Nanobody replacements against an OmpA-like domain-containing protein

The target is an OmpA-like domain-containing protein from Neoroseomonas lacus: MAPAQMGRVDVIGHIDGAEVQRGLSIVGEQRARAVAEWLIAAGISRGLVRLCPVNVRDMLVPTPPGVAEPWNRWTEVVRQ

The starting nanobody, numbered sequentially along its chain, is: EVQLVESGGGLVQTGDSLRLSCAASGSLSDFSEIAWFRQAPGKQRELVARVTNGGPKTYADFAKVRFTISRDTAKQTVYLQMSSLRPEDTAVYYCAVHLFGIPYWGQGTQVTVSS

Structure prediction before any mutation:
Amino acid sequence: MAPAQMGRVDVIGHIDGAEVQRGLSIVGEQRARAVAEWLIAAGISRGLVRLCPVNVRDMLVPTPPGVAEPWNRWTEVVRQ
Amino acid sequence: EVQLVESGGGLVQTGDSLRLSCAASGSLSDFSEIAWFRQAPGKQRELVARVTNGGPKTYADFAKVRFTISRDTAKQTVYLQMSSLRPEDTAVYYCAVHLFGIPYWGQGTQVTVSS
């Protein structure tokens, strides 16, 4: 998309408290990778998509540590 | 890209009922999560109710008895039925969904409950 094309797109996985407690940041990375591949298939250049480190702190729904919450399993897409 | 438009908010009195609607631009069956959140002035956004595609409904403690989330897949619309409203329910209410793991939010609808 020429005139609407932005610069780099950062893709950041987020995991919930249960995943943090079990050391499963790899799951957040896998989710982010799937979204990145979907963006590339939709037309964004592979060279413009960056997989960022998984975020383990920011929650959409506050929960105690170790609590599973599907709303806290999400992927952030940031246009630079 | 998903567009969500909330409606049905307004000024009501303690004890009243109110039904919020959220019209979605896409098919509700494509969303893995559908939810209502609210945010009062000076407070953090909080979950009110959610439904997982094909799964059970979940409610915040303050909503368990008084609020019901539902959906009409023919109209691509999500509802929040609120009853026995109290002044502490005053907030902007947001409809939200996950599509392919990405959260999308509506603009919000104001609910104000006077004593």

Nothing here was measured; every structure and every change in binding is a computed prediction.

Problem. Does P103I, in CDR3, reduce the starting binder's predicted affinity?

Solution. No, it raises it greatly. Pro103 rests against the target's Leu60 and Trp74, whereas isoleucine touches Trp71 and Trp74, suggesting that its branched hydrocarbon fits these rings well. The binder's Phe37 takes up Leu60, Glu33 gains a hydrogen bond to Trp71, and His98 gains one to the target's Arg73 backbone, though Ile102 leaves the target's Val77. This design becomes the parent, the best so far, on which the next trial builds.

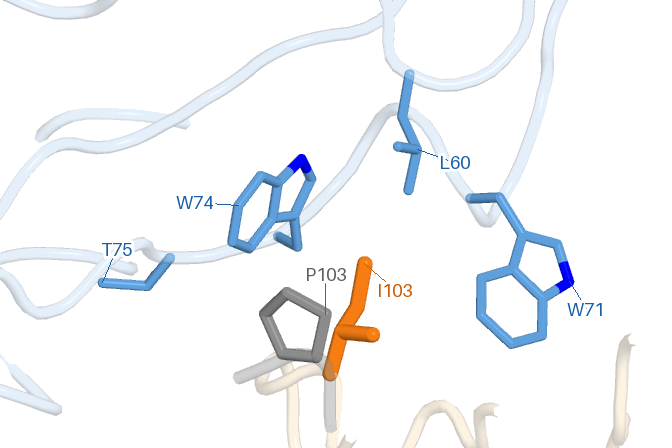
P103I near Leu60, Trp71, Trp74 and Thr75, with the old side chain gray, the new one orange and target residues blue. In every panel, a dashed line is a polar contact in that particular model; the text counts only contacts that most of the models share.

Problem. Compared with the parent, does a version with A35S in CDR1 and G101S in CDR3 have improved predicted binding?

Solution. No, predicted binding declines, and the parent stays. Ser35 touches the target's Trp71 as alanine does. Ser101 keeps glycine's backbone hydrogen bond with the target's Thr75 and adds another to that residue. Burying a hydroxyl or losing glycine's flexibility might outweigh the gain, but this trial cannot separate them.

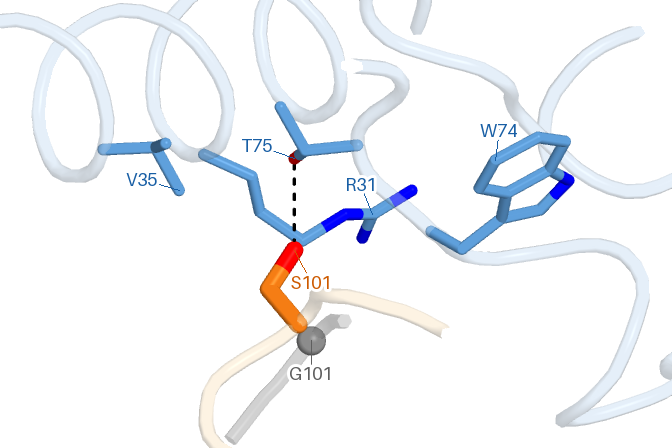
G101S beside the target's Arg31, Val35, Trp74 and Thr75.

Problem. True or false: E33M in CDR1, together with G55K in CDR2, weakens predicted binding.

Solution. False, it strengthens it. Met33 gives up glutamate's hydrogen bond to the target's Trp71 but lies against both that residue and Pro70, rings that plausibly suit a flexible, nonpolar chain. Position 55 has no lasting target contact before or after. Neither replacement can take sole credit, and both enter the parent.

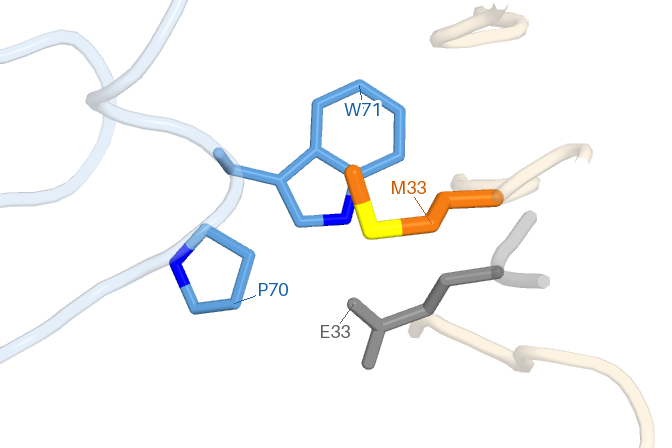
E33M with the target's Pro70 and Trp71.

Problem. What happens to predicted binding with A35K?

Solution. It gets much weaker, and the parent is kept. The binder's Ala35 sets just a methyl group against the target's Trp71. With lysine, no reliable bound arrangement emerges, so new contacts cannot be read. A long, charged chain probably finds neither room nor a partner here.

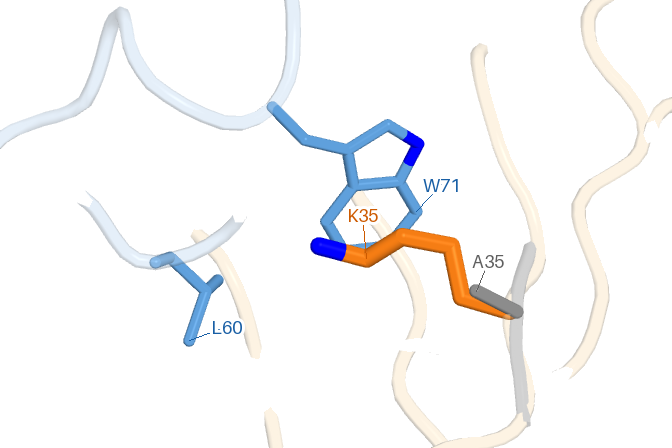
The A35K variant laid onto the parent's pose, near the target's Leu60 and Trp71.

Problem. Does I103V reduce the binder's predicted affinity?

Solution. Yes, it does, so Ile103 stays. Valine keeps the target's Trp74 but trades Trp71 for Leu60, giving the same partners proline had. Being a carbon shorter than isoleucine, it may be unable to span both tryptophans.

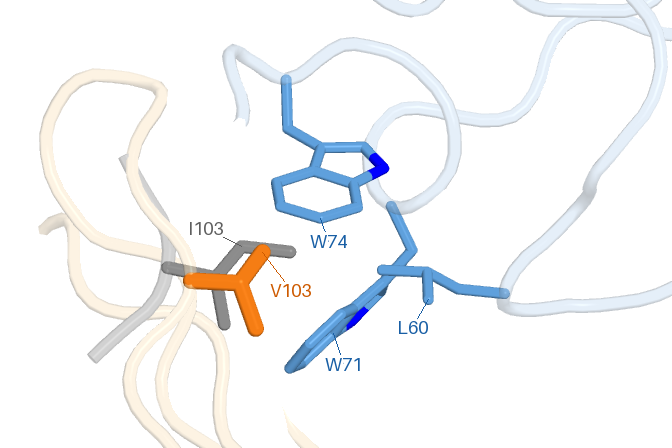
I103V among the target's Leu60, Trp71 and Trp74.

Problem. Is A35L predicted to bind better than the parent?

Solution. No, predicted binding falls sharply, and Ala35 remains. Where alanine sits against the target's Trp71, leucine leaves the placement of the whole binder uncertain. Since leucine is nonpolar and fares badly like lysine, limited space is a likelier common cause than charge.

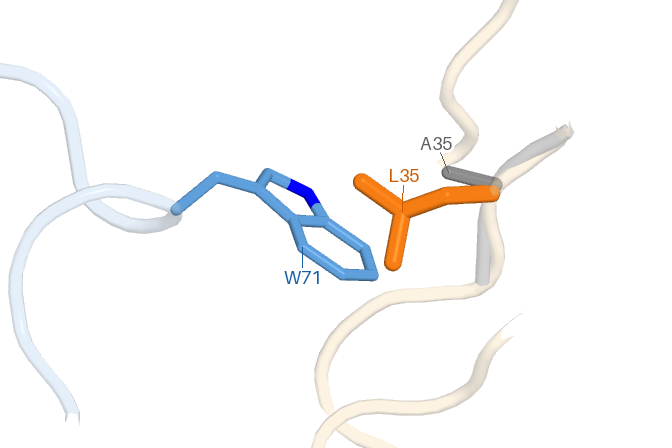
The A35L variant superimposed on the parent's pose, beside the target's Trp71.

Problem. True or false: the reversion I103P makes the nanobody a weaker binder in the prediction.

Solution. True, much weaker, and it is discarded. Proline again touches the target's Leu60 and Trp74 without Trp71. The binder's Ile102 regains Val77, but Phe37 loses Leu60, Leu47 loses Val61, and His98 loses a hydrogen bond to the Pro70 backbone. Position 103 thus appears to influence how both CDR3 and the framework settle on the target.

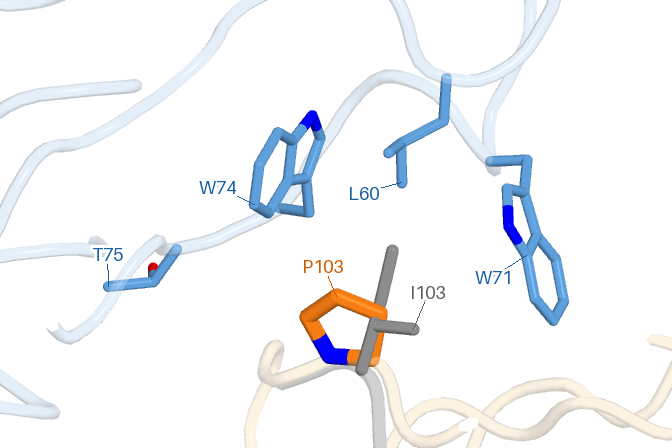
I103P with the target's Leu60, Trp71, Trp74 and Thr75.

Problem. What is the predicted effect of combining V97L and H98I in CDR3?

Solution. Binding gets far weaker, and neither is kept. Position 97 only grazes the target's Trp71 either way. His98 touches Trp71 and Trp74 and hydrogen-bonds to the target's backbone at Pro70 and Arg73, while isoleucine retains only the Trp71 contact. Losing a ring that can both pack and hydrogen-bond is the likely cost, although V97L may contribute.

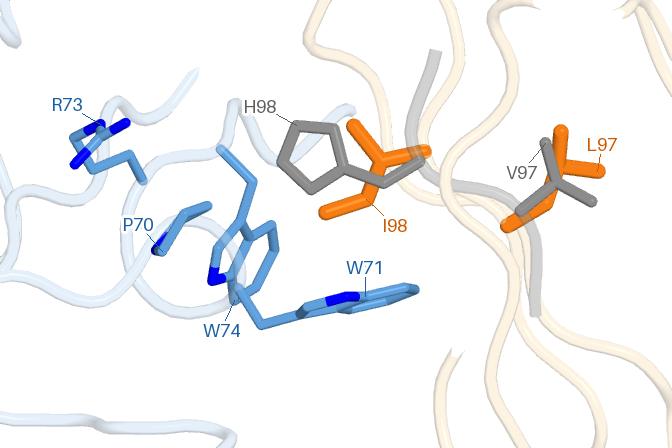
H98I and V97L near the target's Pro70, Trp71, Arg73 and Trp74.

Problem. Does M33V lower the predicted affinity?

Solution. Yes, by a wide margin, so Met33 stays. Methionine covers the target's Pro70 and Trp71, while the valine variant cannot be placed with confidence. Nonpolar character alone seems insufficient, perhaps because a short, branched side chain lacks the reach.

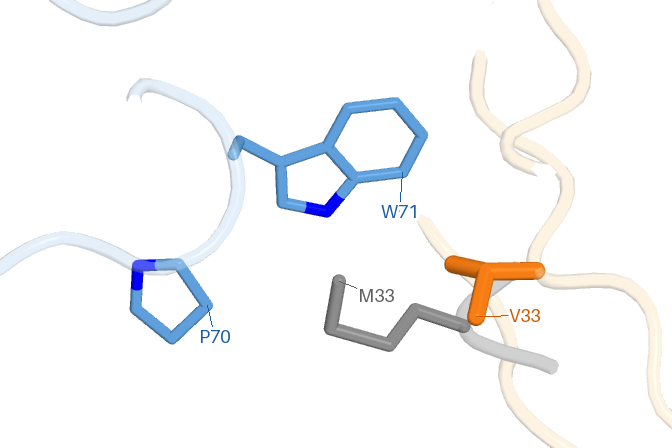
M33V beside the target's Pro70 and Trp71.

Problem. Relative to the parent, do V97A and H98D together improve predicted binding?

Solution. No, it declines steeply, and the parent stands. The variant has no dependable bound structure. Aspartate is ordinarily charged and cannot donate hydrogen bonds to the target's backbone as His98 can, nor offer a ring to Trp71 and Trp74. Shrinking Val97, which hardly meets the target, could also unsettle the binder's fold, so the blame cannot be assigned.

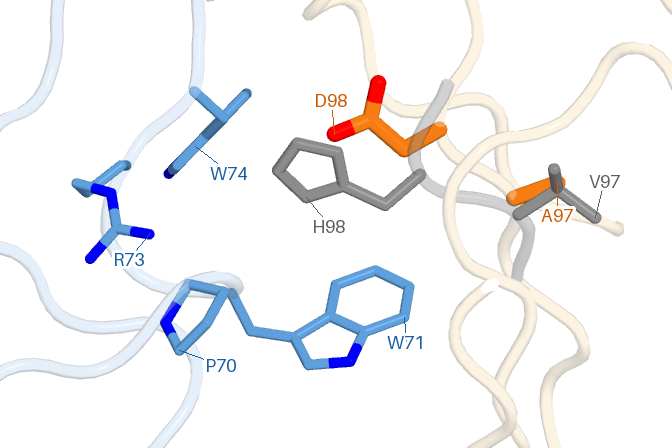
H98D and V97A with the target's Pro70, Trp71, Arg73 and Trp74.

Problem. True or false: A96P, at the base of CDR3, weakens predicted binding.

Solution. True, it becomes weaker, and Ala96 is retained. Both residues touch the target's Trp71, so the contacts offer no explanation. Proline restricts the backbone and removes an amide hydrogen, which may distort the start of the loop.

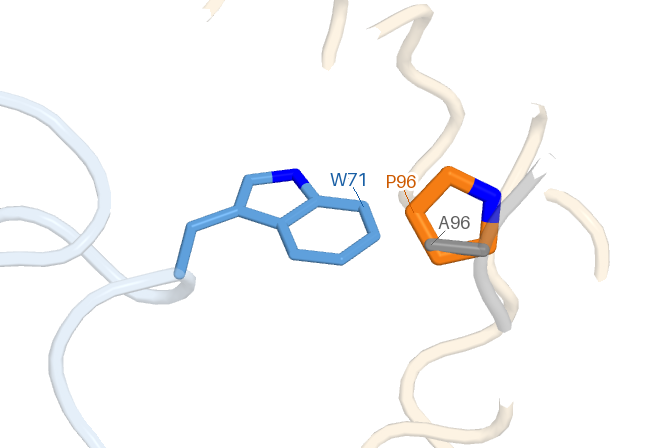
A96P next to the target's Trp71.

Problem. What happens to predicted binding if CDR3 takes I102P?

Solution. It weakens greatly, and the parent is unchanged. The binder's Ile102 nestles against the target's Val35, in a helix, whereas proline merely brushes Val35 and Thr75. The lost nonpolar contact probably matters, and proline may also strain the loop beside Gly101, whose backbone bonds to Thr75.

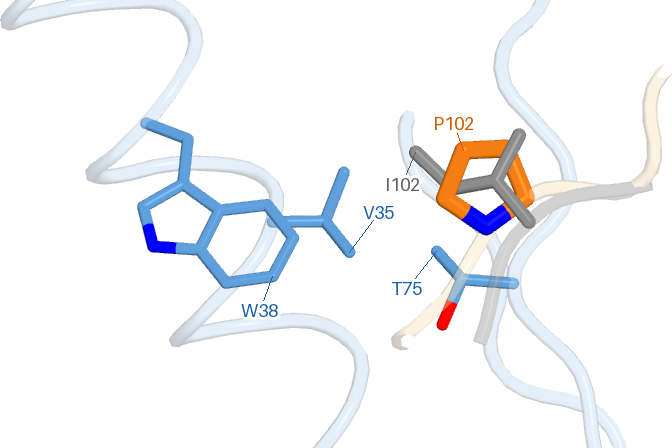
I102P near the target's Val35, Trp38 and Thr75.

Problem. Does pairing M33E with I103T reduce predicted affinity?

Solution. Yes, greatly, and both are dropped. No trustworthy pose is found once polar residues replace Met33, against the target's Pro70 and Trp71, and Ile103, against Trp71 and Trp74. Earlier designs bind in the model with Glu33, which casts suspicion on the small, polar threonine, but its effect is not isolated.

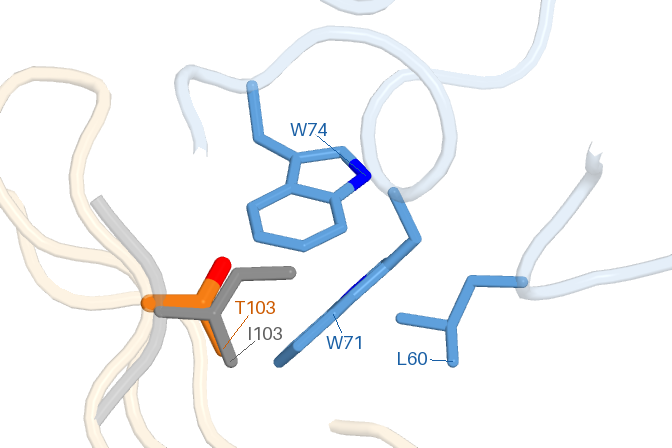
I103T, with the variant laid onto the parent's pose, among the target's Leu60, Trp71 and Trp74.

Problem. Is the version with M33F and I34V, both in CDR1, expected to bind better than the parent?

Solution. No, it is expected to bind far worse, so the parent stays. Phe33 touches the target's Trp71 but misses Pro70, and the binder's Phe37 loses Val61. Position 34 has only a glancing contact with Trp71 in either form. A rigid ring may fit less well than methionine, though the smaller Val34 could also shift the loop.

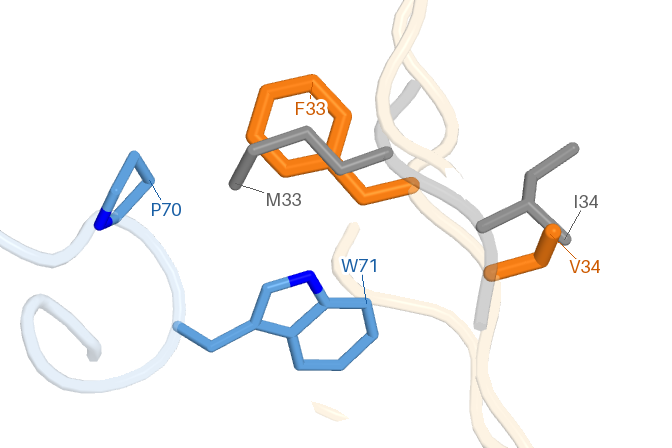
M33F and I34V beside the target's Pro70 and Trp71.

Problem. True or false: I103L weakens the binder's predicted hold on the target.

Solution. True, and the loss is large, so Ile103 remains. Leucine touches the target's Trp71 and Trp74, as isoleucine does, and adds Leu60, so the contacts do not account for the result. Reaching both tryptophans is evidently not enough. The two residues are isomers, which suggests that the position of the branch matters.

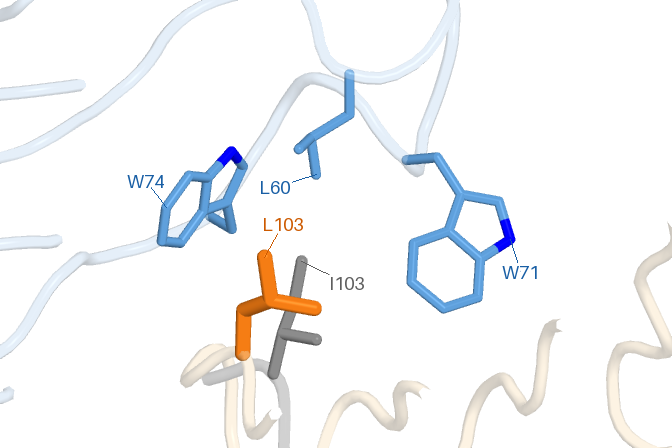
I103L among the target's Leu60, Trp71 and Trp74.

Problem. What does P56E, in CDR2, do to predicted binding?

Solution. It improves it, and Glu56 joins the parent. Neither residue makes a persistent target contact. Nearby, however, the binder's Val51 gains a backbone hydrogen bond to the target's Trp71 and Thr52 meets Pro70. The binder's Ile102 also reaches Thr75, while Phe37 loses Val61 and Trp71. The benefit looks indirect, perhaps because removing proline lets CDR2 settle closer.

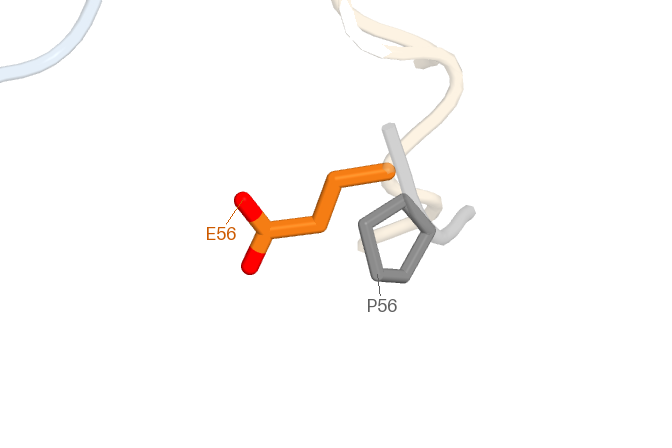
P56E, with the old binder laid onto the new pose and no target residue close enough to draw.

Problem. Do V97I and I103L together reduce predicted affinity?

Solution. Yes, they do, and neither is adopted. Position 97 still only skims the target's Trp71. Leu103 again adds Leu60 to the two tryptophans, but the binder's His98 loses Trp74 and Ile102 loses Thr75. This agrees with leucine's earlier showing and hints that it displaces its neighbors, although V97I may play a part.

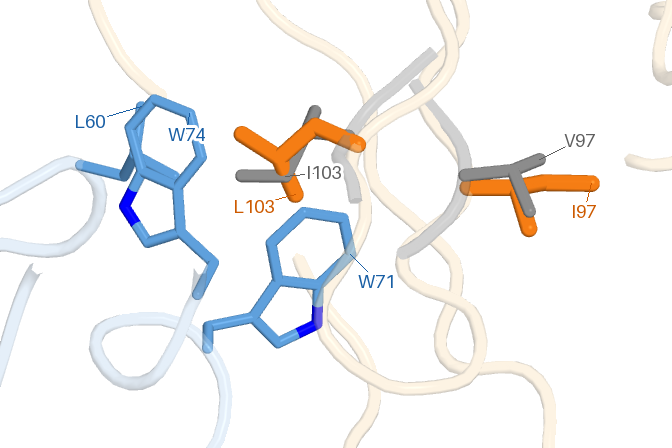
I103L and V97I with the target's Leu60, Trp71 and Trp74.

Problem. Compared with the parent, does M33Q give improved predicted binding?

Solution. No, predicted binding declines, and Met33 is kept. Glutamine preserves the contacts with the target's Pro70 and Trp71 and adds a hydrogen bond to Trp71, which the binder's Phe37 also regains. Yet the recent gains at the binder's Val51, Thr52 and Ile102 disappear. The new hydrogen bond apparently does not repay those losses or the cost of burying a polar amide.

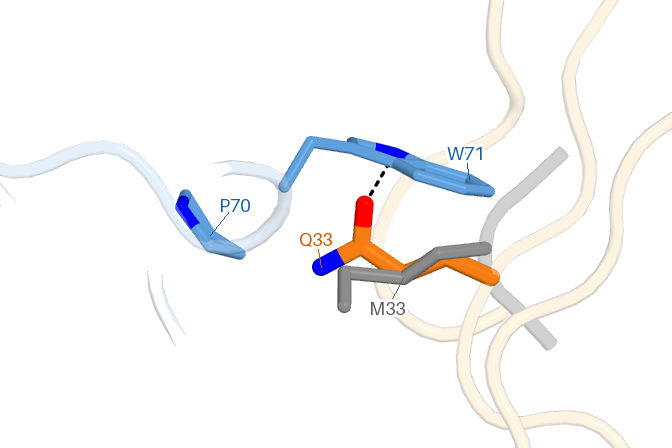
M33Q against the target's Pro70 and Trp71.

The best design carries E33M, G55K, P56E and P103I. It has a confidently modelled interface and is predicted to bind far better than the start: EVQLVESGGGLVQTGDSLRLSCAASGSLSDFSMIAWFRQAPGKQRELVARVTNGKEKTYADFAKVRFTISRDTAKQTVYLQMSSLRPEDTAVYYCAVHLFGIIYWGQGTQVTVSS

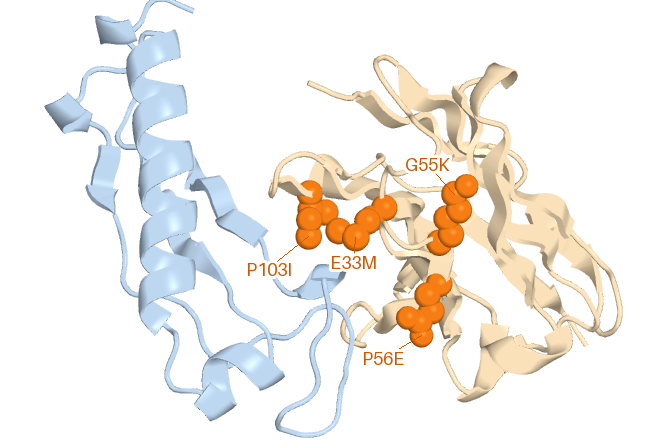
The final complex, with the target pale blue, the binder pale orange and side chains that differ from the start as orange spheres.

The predictions favor a binder that closely surrounds the target's helical Trp71 while engaging neighboring Pro70 and the strand residue Trp74. On the binder, that means a long, flexible, nonpolar methionine at 33, small alanines at 35 and 96, and isoleucine specifically at 103. Histidine at 98 appears valuable for touching both tryptophans while bonding to the target's backbone, and Ile102 for covering the target's Val35 and Thr75.

Around this core, the favored design keeps Gly101 bonded to the target's Thr75, an Arg50 salt bridge to the target's Glu69, and framework residues Phe37, Trp105 and Leu47 against the target's Leu60 and Val61. Glutamate is preferred to proline at 56, seemingly by helping the binder's Val51 and Thr52 approach.

The predictions disfavor bulk at binder position 35, proline at 96, 102 or 103, valine or glutamine at 33, and even valine or leucine at 103. Added hydrogen bonds at 33 and 101 come without any overall gain, suggesting that this surface chiefly rewards a close fit of shape.